Changing a minibinder against a malvid DUF4219 domain-containing protein

The binder covers a mostly helical surface of a DUF4219 domain-containing protein from malvids, where valine, isoleucine, leucine and methionine side chains lie among serines and charged residues. All structures and binding effects described here are predicted by computer, and none is measured in a laboratory.

Target sequence: MASENFVQPAIPCFDGHYDHWSMLMENFLRSKEYWQVVSIGITEPLAGVVLTDAQKIELEGQRLKDLKAKNYLFQAIDRSILETILNKDSSKQIWDSLKKKYQGTARAKRVHLQTLRAEFESLRMKMGESVSAYSARTMAIANKRRIHGEQLEDVIIIEKILRS

Starting binder sequence: HSSSSQQDQQQDQQNDDQDQQQQQKQIREYAKALRKVVRRVAREKIQDLRDNGEDTTIIIELAEFLLEQIDARRVAKLAAVQ

A model of the two together, with the target as the first chain:
Amino acid sequence: MASENFVQPAIPCFDGHYDHWSMLMENFLRSKEYWQVVSIGITEPLAGVVLTDAQKIELEGQRLKDLKAKNYLFQAIDRSILETILNKDSSKQIWDSLKKKYQGTARAKRVHLQTLRAEFESLRMKMGESVSAYSARTMAIANKRRIHGEQLEDVIIIEKILRS
Amino acid sequence: HSSSSQQDQQQDQQNDDQDQQQQQKQIREYAKALRKVVRRVAREKIQDLRDNGEDTTIIIELAEFLLEQIDARRVAKLAAVQ
Repeated sequence: MASENFVQPAIPCFDGHYDHWSMLMENFLRSKEYWQVVSIGITEPLAGVVLTDAQKIELEGQRLKDLKAKNYLFQAIDRSILETILNKDSSKQIWDSLKKKYQGTARAKRVHLQTLRAEFESLRMKMGESVSAYSARTMAIANKRRIHGEQLEDVIIIEKILRS
Repeated sequence: HSSSSQQDQQQDQQNDDQDQQQQQKQIREYAKALRKVVRRVAREKIQDLRDNGEDTTIIIELAEFLLEQIDARRVAKLAAVQ
């Protein structure tokens, strides 16, 4: 049974740090007994097996737990991030989508890319710098962005060089 | 061991030649598109600088340098296909 006194545990809010948040959110969902439907999903019976009344009750219970878990995930995840998730039919689909997008080094990669983007935007031709030297500095930062997975088109680089 | 084996080799060479020609065409068309972008953006920047009474020498030098780089990359890519 979850806490019922002065303060119930707050729902862990997703801040982009998946690895830390997922540990807190898993513990929260375990304390509510919802983790199994989030992690494994709803267990469907094998084809050709007729459901007993007990099996129907169990399936309905899993579906209720899934709905409740989904509502907690909707509260934990900012609307702008939820809009990027294509399949929200189950709590497992929402959880797996966050895991796929944010697990491991994904946040570190985004922060590093954000740093490179800021450096790229601040590039200006220095006093006495040749056009070839300026273009080379711009290309070096563009290549770093590409190495870190950004699809940076040649047109963007051309426009940066000419409009600085 | 049949005459179809020779025909298969000739067909493979024709397909390889068409693949090379298509790749060469794509390289030329891409460079052409990039040169159009350089010219368009340079014209826009030159007009902006002139409207503000500013010097246009550096933007012209940048545009010429970029066109040379696009052409050099086109030449290198075509050589690599052959």

The binder has 82 residues, so every higher number below belongs to the target. On the binder's first helix, Leu34, Val37, Val38 and Val41 cover a stretch from Asp154 to Arg163. On its second, Ile58, Ile59, Leu62, Phe65 and Leu66 cover Met125, Val131, Ile161, Leu162 and nearby serines. Tyr30 hydrogen-bonds to Asp154, and salt bridges join Arg40 to Glu159, Glu44 to Arg163 and Arg73 to Asp154. Each design is made from the incumbent, the best binder so far.

1. What happens when serine 3 is changed to arginine? Predicted affinity stays about the same, and the incumbent remains. Neither side chain, near the start of the first helix, makes lasting contact with the target.

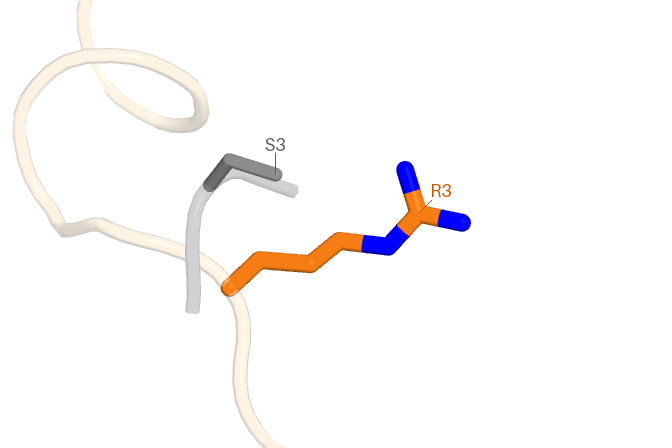
Serine 3 (old side chain, gray) to arginine (new, orange), with the old binder laid onto the new pose and no target residue (blue in close-ups) near enough to draw. These views use one predicted model apiece and draw its polar contacts as dashes; only those that persist from model to model count as bonds in the text.

2. How does the complex respond to valine 37 to tyrosine? The modelled interface deteriorates sharply, and the change is dropped. Val37 rests against the target's Val155, whereas the tyrosine design cannot be placed reliably. The larger ring may be hard to accommodate in this particular binder.

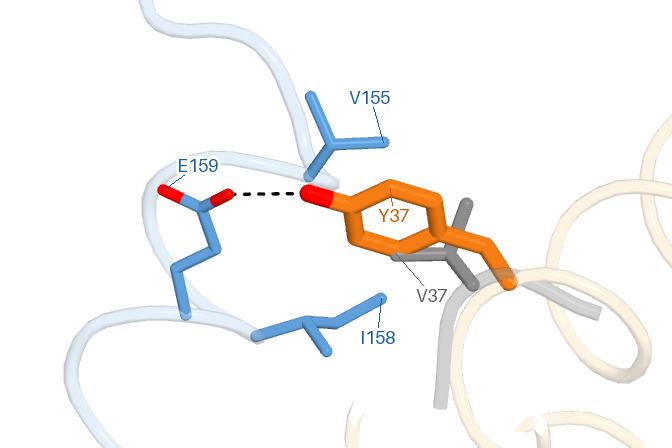
Valine 37 to tyrosine, beside the target's Val155, Ile158 and Glu159.

3. What follows from arginine 40 to histidine? The predicted effect is strongly negative, so arginine stays. Arg40 pairs with Glu159, despite lying near the like charge of Arg163. Histidine, shorter and mostly neutral, holds no contact, which suggests that the salt bridge outweighs the repulsion here.

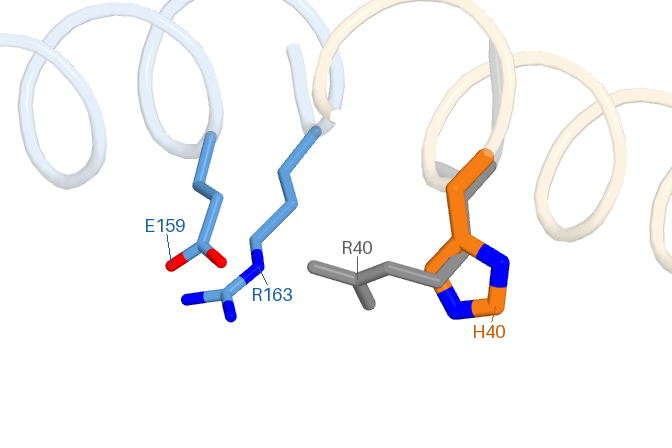
Arginine 40 to histidine, with the target's Glu159 and Arg163.

4. What does glutamine 20 to proline do? The predicted effect is neutral, and the incumbent stands. Proline tends to disrupt helices, but neither residue engages the target from this part of the first helix, which may explain the tolerance.

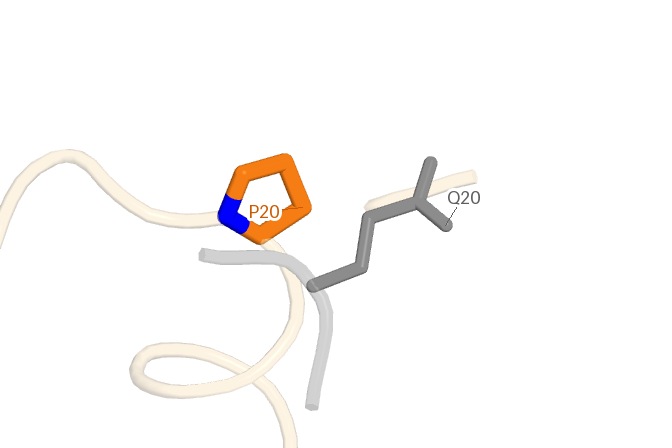
Glutamine 20 to proline, with no target residue close enough to show.

5. How does glutamate 61 to arginine fare? Predicted affinity hardly moves, and glutamate is retained. Both side chains only graze Val131 from the second helix, so reversing the charge neither makes nor breaks a salt bridge with the target.

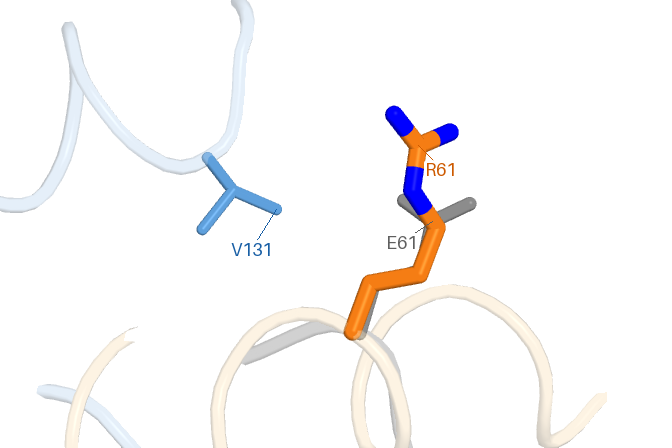
Glutamate 61 to arginine, near the target's Val131.

6. What comes of combining leucine 34 to arginine, arginine 40 to tyrosine and arginine 73 to alanine? The set is predicted to destabilize the complex greatly and is discarded. No dependable pose emerges. It puts a charge where Leu34 lies against Asp154 and Ile158, and removes the arginines that pair with Glu159 and Asp154. Any of these could contribute.

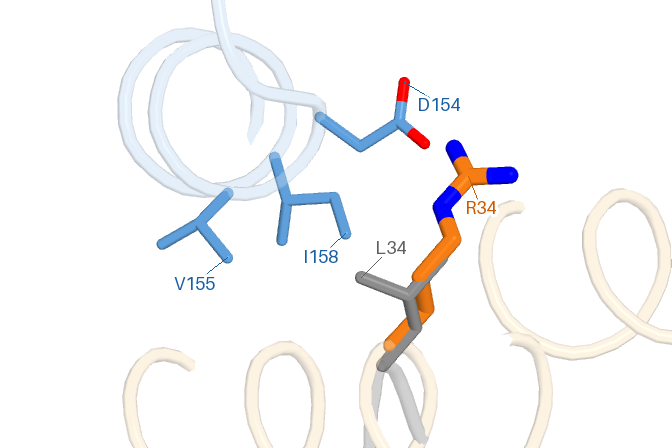
Leucine 34 to arginine, laid onto the earlier pose beside the target's Asp154, Val155 and Ile158.

7. What about lysine 25 to arginine, isoleucine 59 to valine and phenylalanine 65 to isoleucine? Predicted affinity decreases steeply, and none is kept. In the incumbent, Lys25 has no lasting partner, Ile59 meets Leu162, and Phe65 covers Val131, Ser132 and Ser135. Shrinking two packing residues together may loosen the second helix's fit, but the new pose is too uncertain to tell.

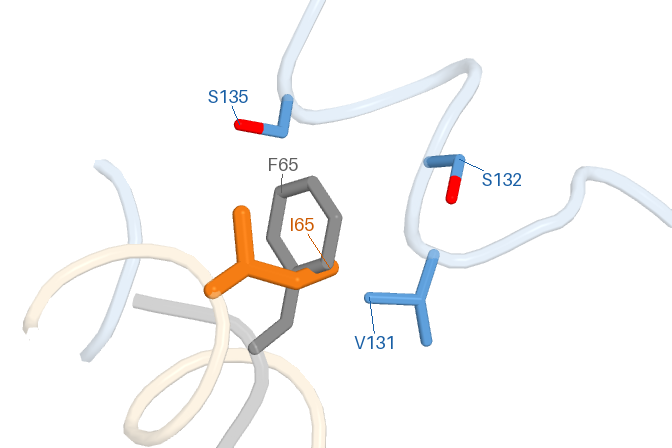
Phenylalanine 65 to isoleucine, with the target's Val131, Ser132 and Ser135.

8. How do glutamine 20 to proline, valine 37 to tyrosine and isoleucine 59 to proline act together? Their predicted effect is strongly negative, leaving the incumbent in place. Tyr37 keeps Val155, reaches Ile158 and hydrogen-bonds to Glu159. However, Pro59 scarcely reaches Leu162, and Leu34 loses Ile158. Arg40 also ceases to lie near Arg163. Proline within a contacting helix is a plausible cause, though it is not tested alone.

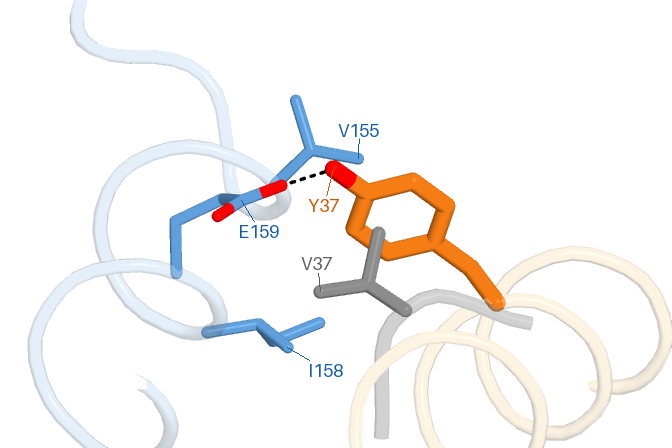
Valine 37 to tyrosine near the target's Val155, Ile158 and Glu159, with the old binder laid onto the new pose.

9. What is the effect of lysine 45 to tyrosine? The modelled interface deteriorates severely, and the change is rejected. Lys45, on the first helix, only brushes Leu162 and Arg163, and the tyrosine design has no trustworthy placement. Such faint starting contacts do not explain so large a loss.

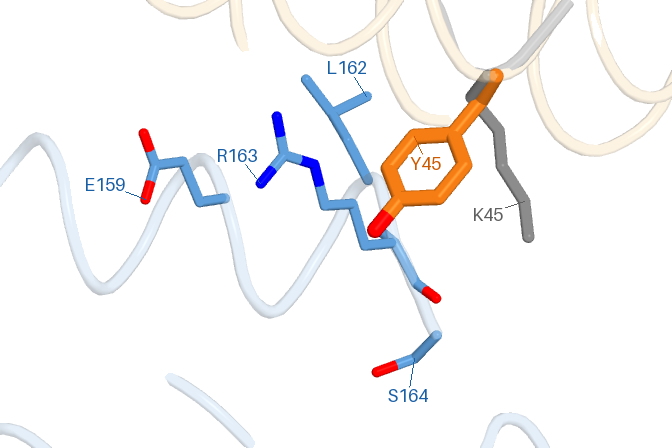
Lysine 45 to tyrosine, laid onto the earlier pose by the target's Glu159, Leu162, Arg163 and Ser164.

10. What results from glutamate 44 to threonine, glutamate 61 to leucine and phenylalanine 65 to leucine? Predicted affinity decreases greatly, and the incumbent holds. Threonine cannot reproduce Glu44's salt bridge with Arg163, and both leucines alter the surface facing Val131. With the pose unresolved, the loss cannot be assigned to any one change.

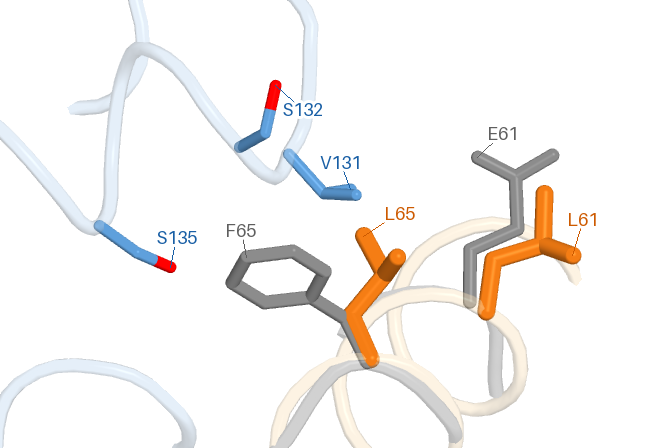
Phenylalanine 65 and glutamate 61, each to leucine, laid onto the earlier pose by the target's Val131, Ser132 and Ser135.

11. What is the effect of lysine 45 to arginine? The change is predicted to stabilize the complex, and this design becomes the incumbent. Where lysine merely brushes Leu162 and Arg163, arginine settles against both and hydrogen-bonds to the backbone of Leu162. Its longer reach and flat, hydrogen-donating tip probably matter, since the charge is unchanged.

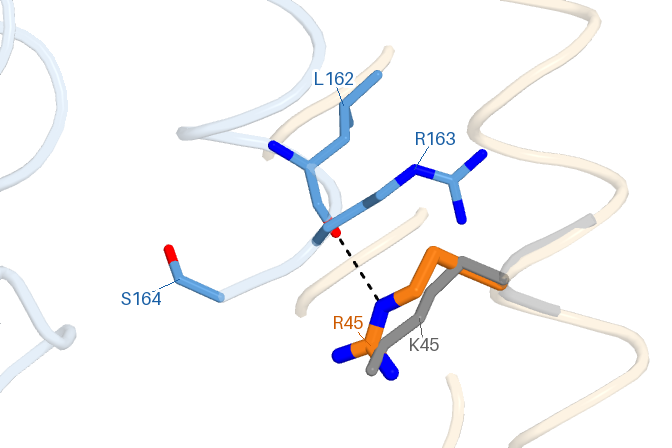
Lysine 45 to arginine, with the target's Leu162, Arg163 and Ser164.

12. How does glutamate 61 to methionine fare? The predicted effect is negative, so glutamate stays. In this incumbent Glu61 rests on Val131, and methionine does the same. The more hydrophobic side chain finds no new partner, and the contacts leave the decline unexplained.

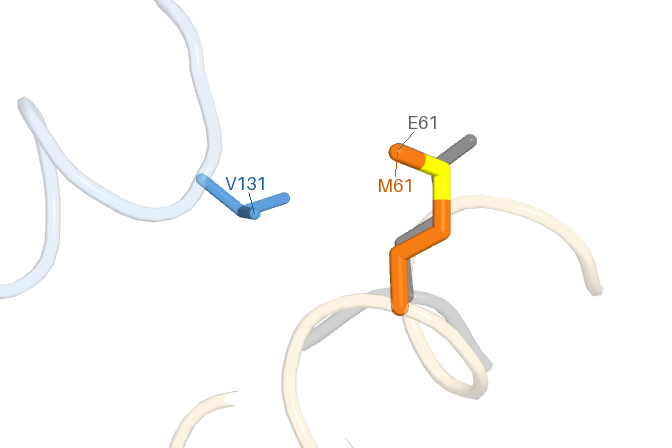
Glutamate 61 to methionine, beside the target's Val131.

13. What comes of glutamine 7 to threonine, leucine 62 to lysine and phenylalanine 65 to valine? The modelled interface improves, and all three pass into the new incumbent. Position 7 has no steady partner either way. Lys62 keeps leucine's contacts with Val131 and Ile161, adds Met125 and Leu162, and hydrogen-bonds to the backbone of Ile161. Val65 retains Val131 but gives up Ser132 and Ser135. Elsewhere, Gln69 gains a hydrogen bond to Ser135, Leu66 reaches Ile158, and Ile59 regains its starting contact with Leu162. Lysine's nonpolar stem and charged tip seem well suited here, although no change is isolated.

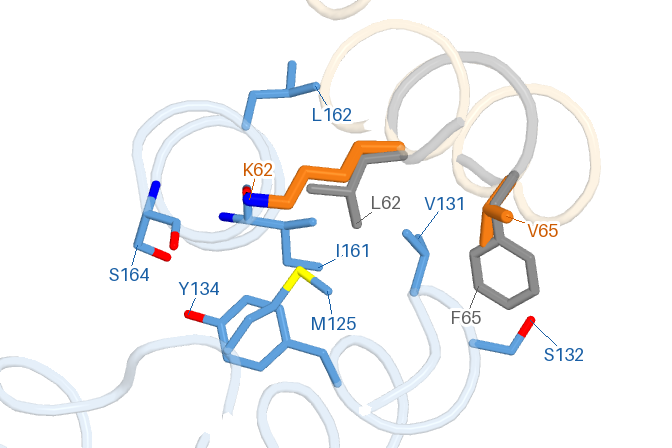
Leucine 62 to lysine and phenylalanine 65 to valine, among target residues including Met125, Val131, Ser132, Ile161 and Leu162.

14. What happens with serine 3 to arginine, valine 37 to tyrosine and aspartate 48 to glutamate? Predicted affinity is about level, and none is adopted. Position 3 remains unengaged, while Glu48 just reaches Arg163. Tyr37 again adds Ile158 and a hydrogen bond to Glu159, but Leu34 loses Ile158, Val41 loses Arg163 and Ile59 loses Leu162. Gains and losses may cancel, and the cost of tyrosine appears to depend on the surrounding sequence.

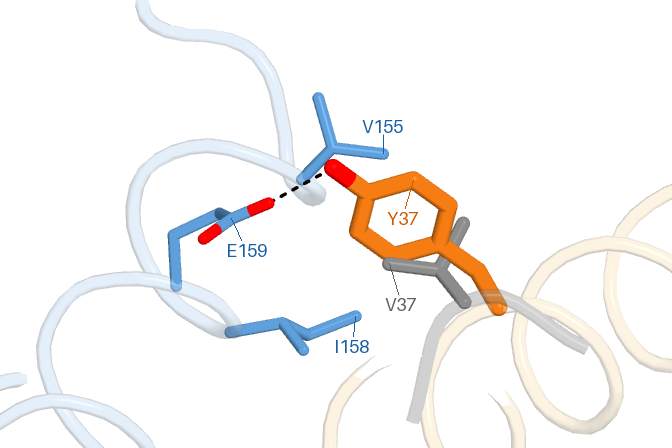
Valine 37 to tyrosine, with the target's Val155, Ile158 and Glu159.

15. What does serine 3 to arginine do alone in this incumbent? The modelled interface is essentially unchanged, and serine stays. As before, neither residue finds a lasting partner on the target.

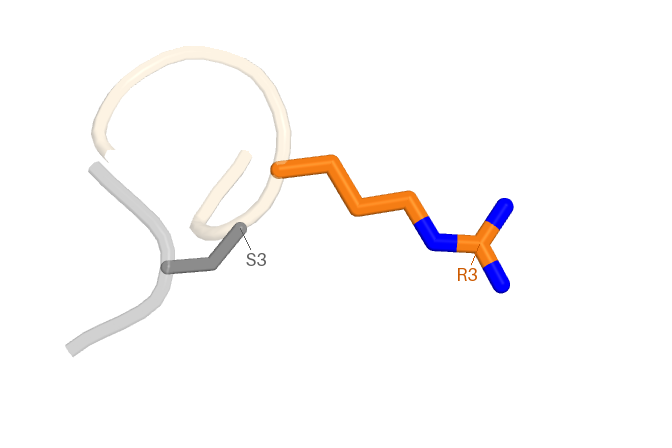
Serine 3 to arginine, with the old binder laid onto the new pose and no target residue within drawing range.

16. How does the complex respond to isoleucine 58 to valine, glutamate 61 to lysine and lysine 62 to glutamate? These changes are predicted to destabilize it greatly and are set aside. Val58 still meets Met125, and Lys61 still meets Val131. Glu62 keeps Val131 and Ile161 but loses Met125, Leu162 and the backbone hydrogen bond. A carboxylate cannot donate that bond, making position 62 the likeliest cause, though the others may contribute.

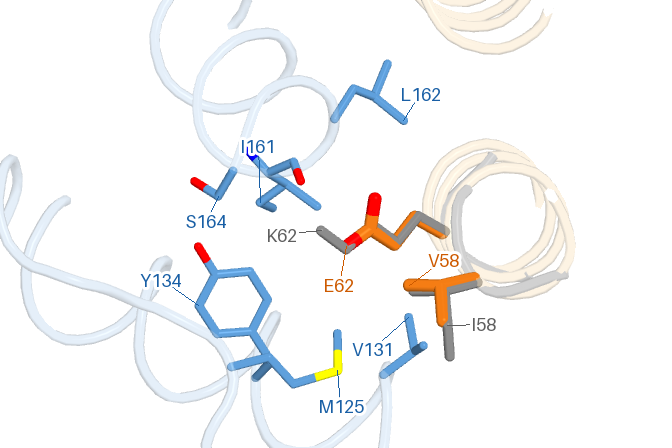
Lysine 62 to glutamate and isoleucine 58 to valine, among target residues including Met125, Val131, Ile161 and Leu162.

17. What follows from alanine 42 to glutamine, glutamate 61 to tyrosine and arginine 73 to asparagine? Predicted affinity decreases, and the incumbent is kept. Gln42, like alanine, only skims Leu162. Tyr61 has less contact with Val131 than glutamate does, Asn73 forfeits the salt bridge to Asp154, and Ile59 loses Leu162. The missing bridge and thinner packing may share responsibility.

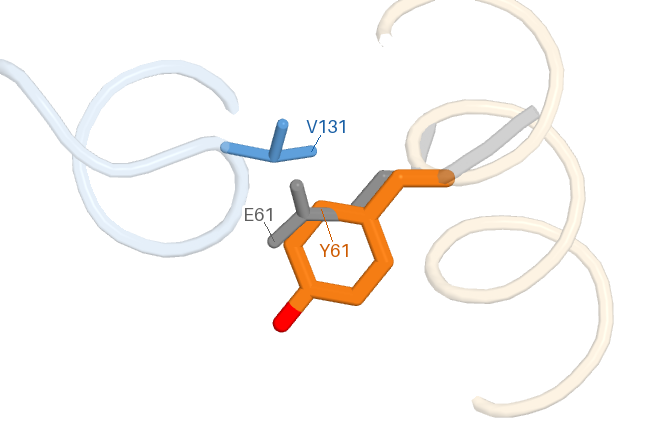
Glutamate 61 to tyrosine, near the target's Val131.

The best binder overall is design 13, which carries lysine 45 to arginine together with glutamine 7 to threonine, leucine 62 to lysine and phenylalanine 65 to valine. Relative to the start, the predicted effect is strongly positive, and the interface is modelled with confidence.

Final binder sequence: HSSSSQTDQQQDQQNDDQDQQQQQKQIREYAKALRKVVRRVARERIQDLRDNGEDTTIIIEKAEVLLEQIDARRVAKLAAVQ

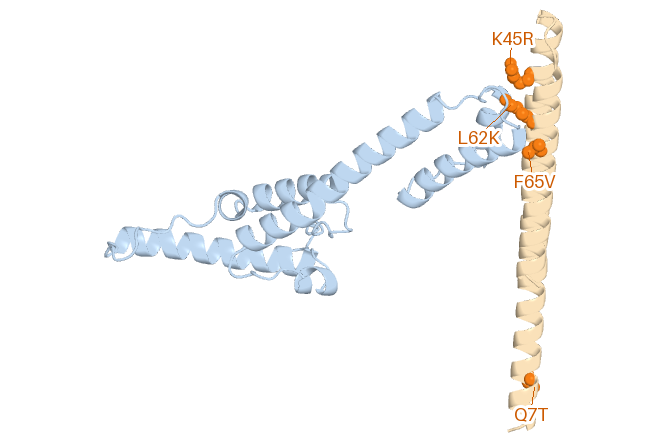
The whole final complex, with the target pale blue, the binder pale orange and side chains that differ from the start as orange spheres.

Against this target, the predictions favor two helices with a largely aliphatic contact face. Leu34, Val37, Val38 and Val41 cover the target's Val155, Ile158 and Leu162, while Ile58, Ile59, Val65 and Leu66 extend the cover to Met125, Val131 and Ile161. They also favor long hydrogen-bond donors that lie against the target and reach its backbone: Arg45 at Leu162, supported by a single change, and Lys62 at Ile161, supported only in combinations. The preferred binder has polar partners as well, with Tyr30 and Arg73 for Asp154, Glu44 for Arg163 and Gln69 for Ser135. Arginine is favored over histidine at position 40 in the starting binder, although its salt bridge is absent from the final interface.

The predictions disfavor tyrosine at 45 and methionine at 61, and show no net benefit in any design with tyrosine at 37. Less directly, they caution against proline at 59, glutamate at 62, arginine at 34 and removal of the salt bridges. Single changes at positions 3 and 20, away from the interface, make little predicted difference.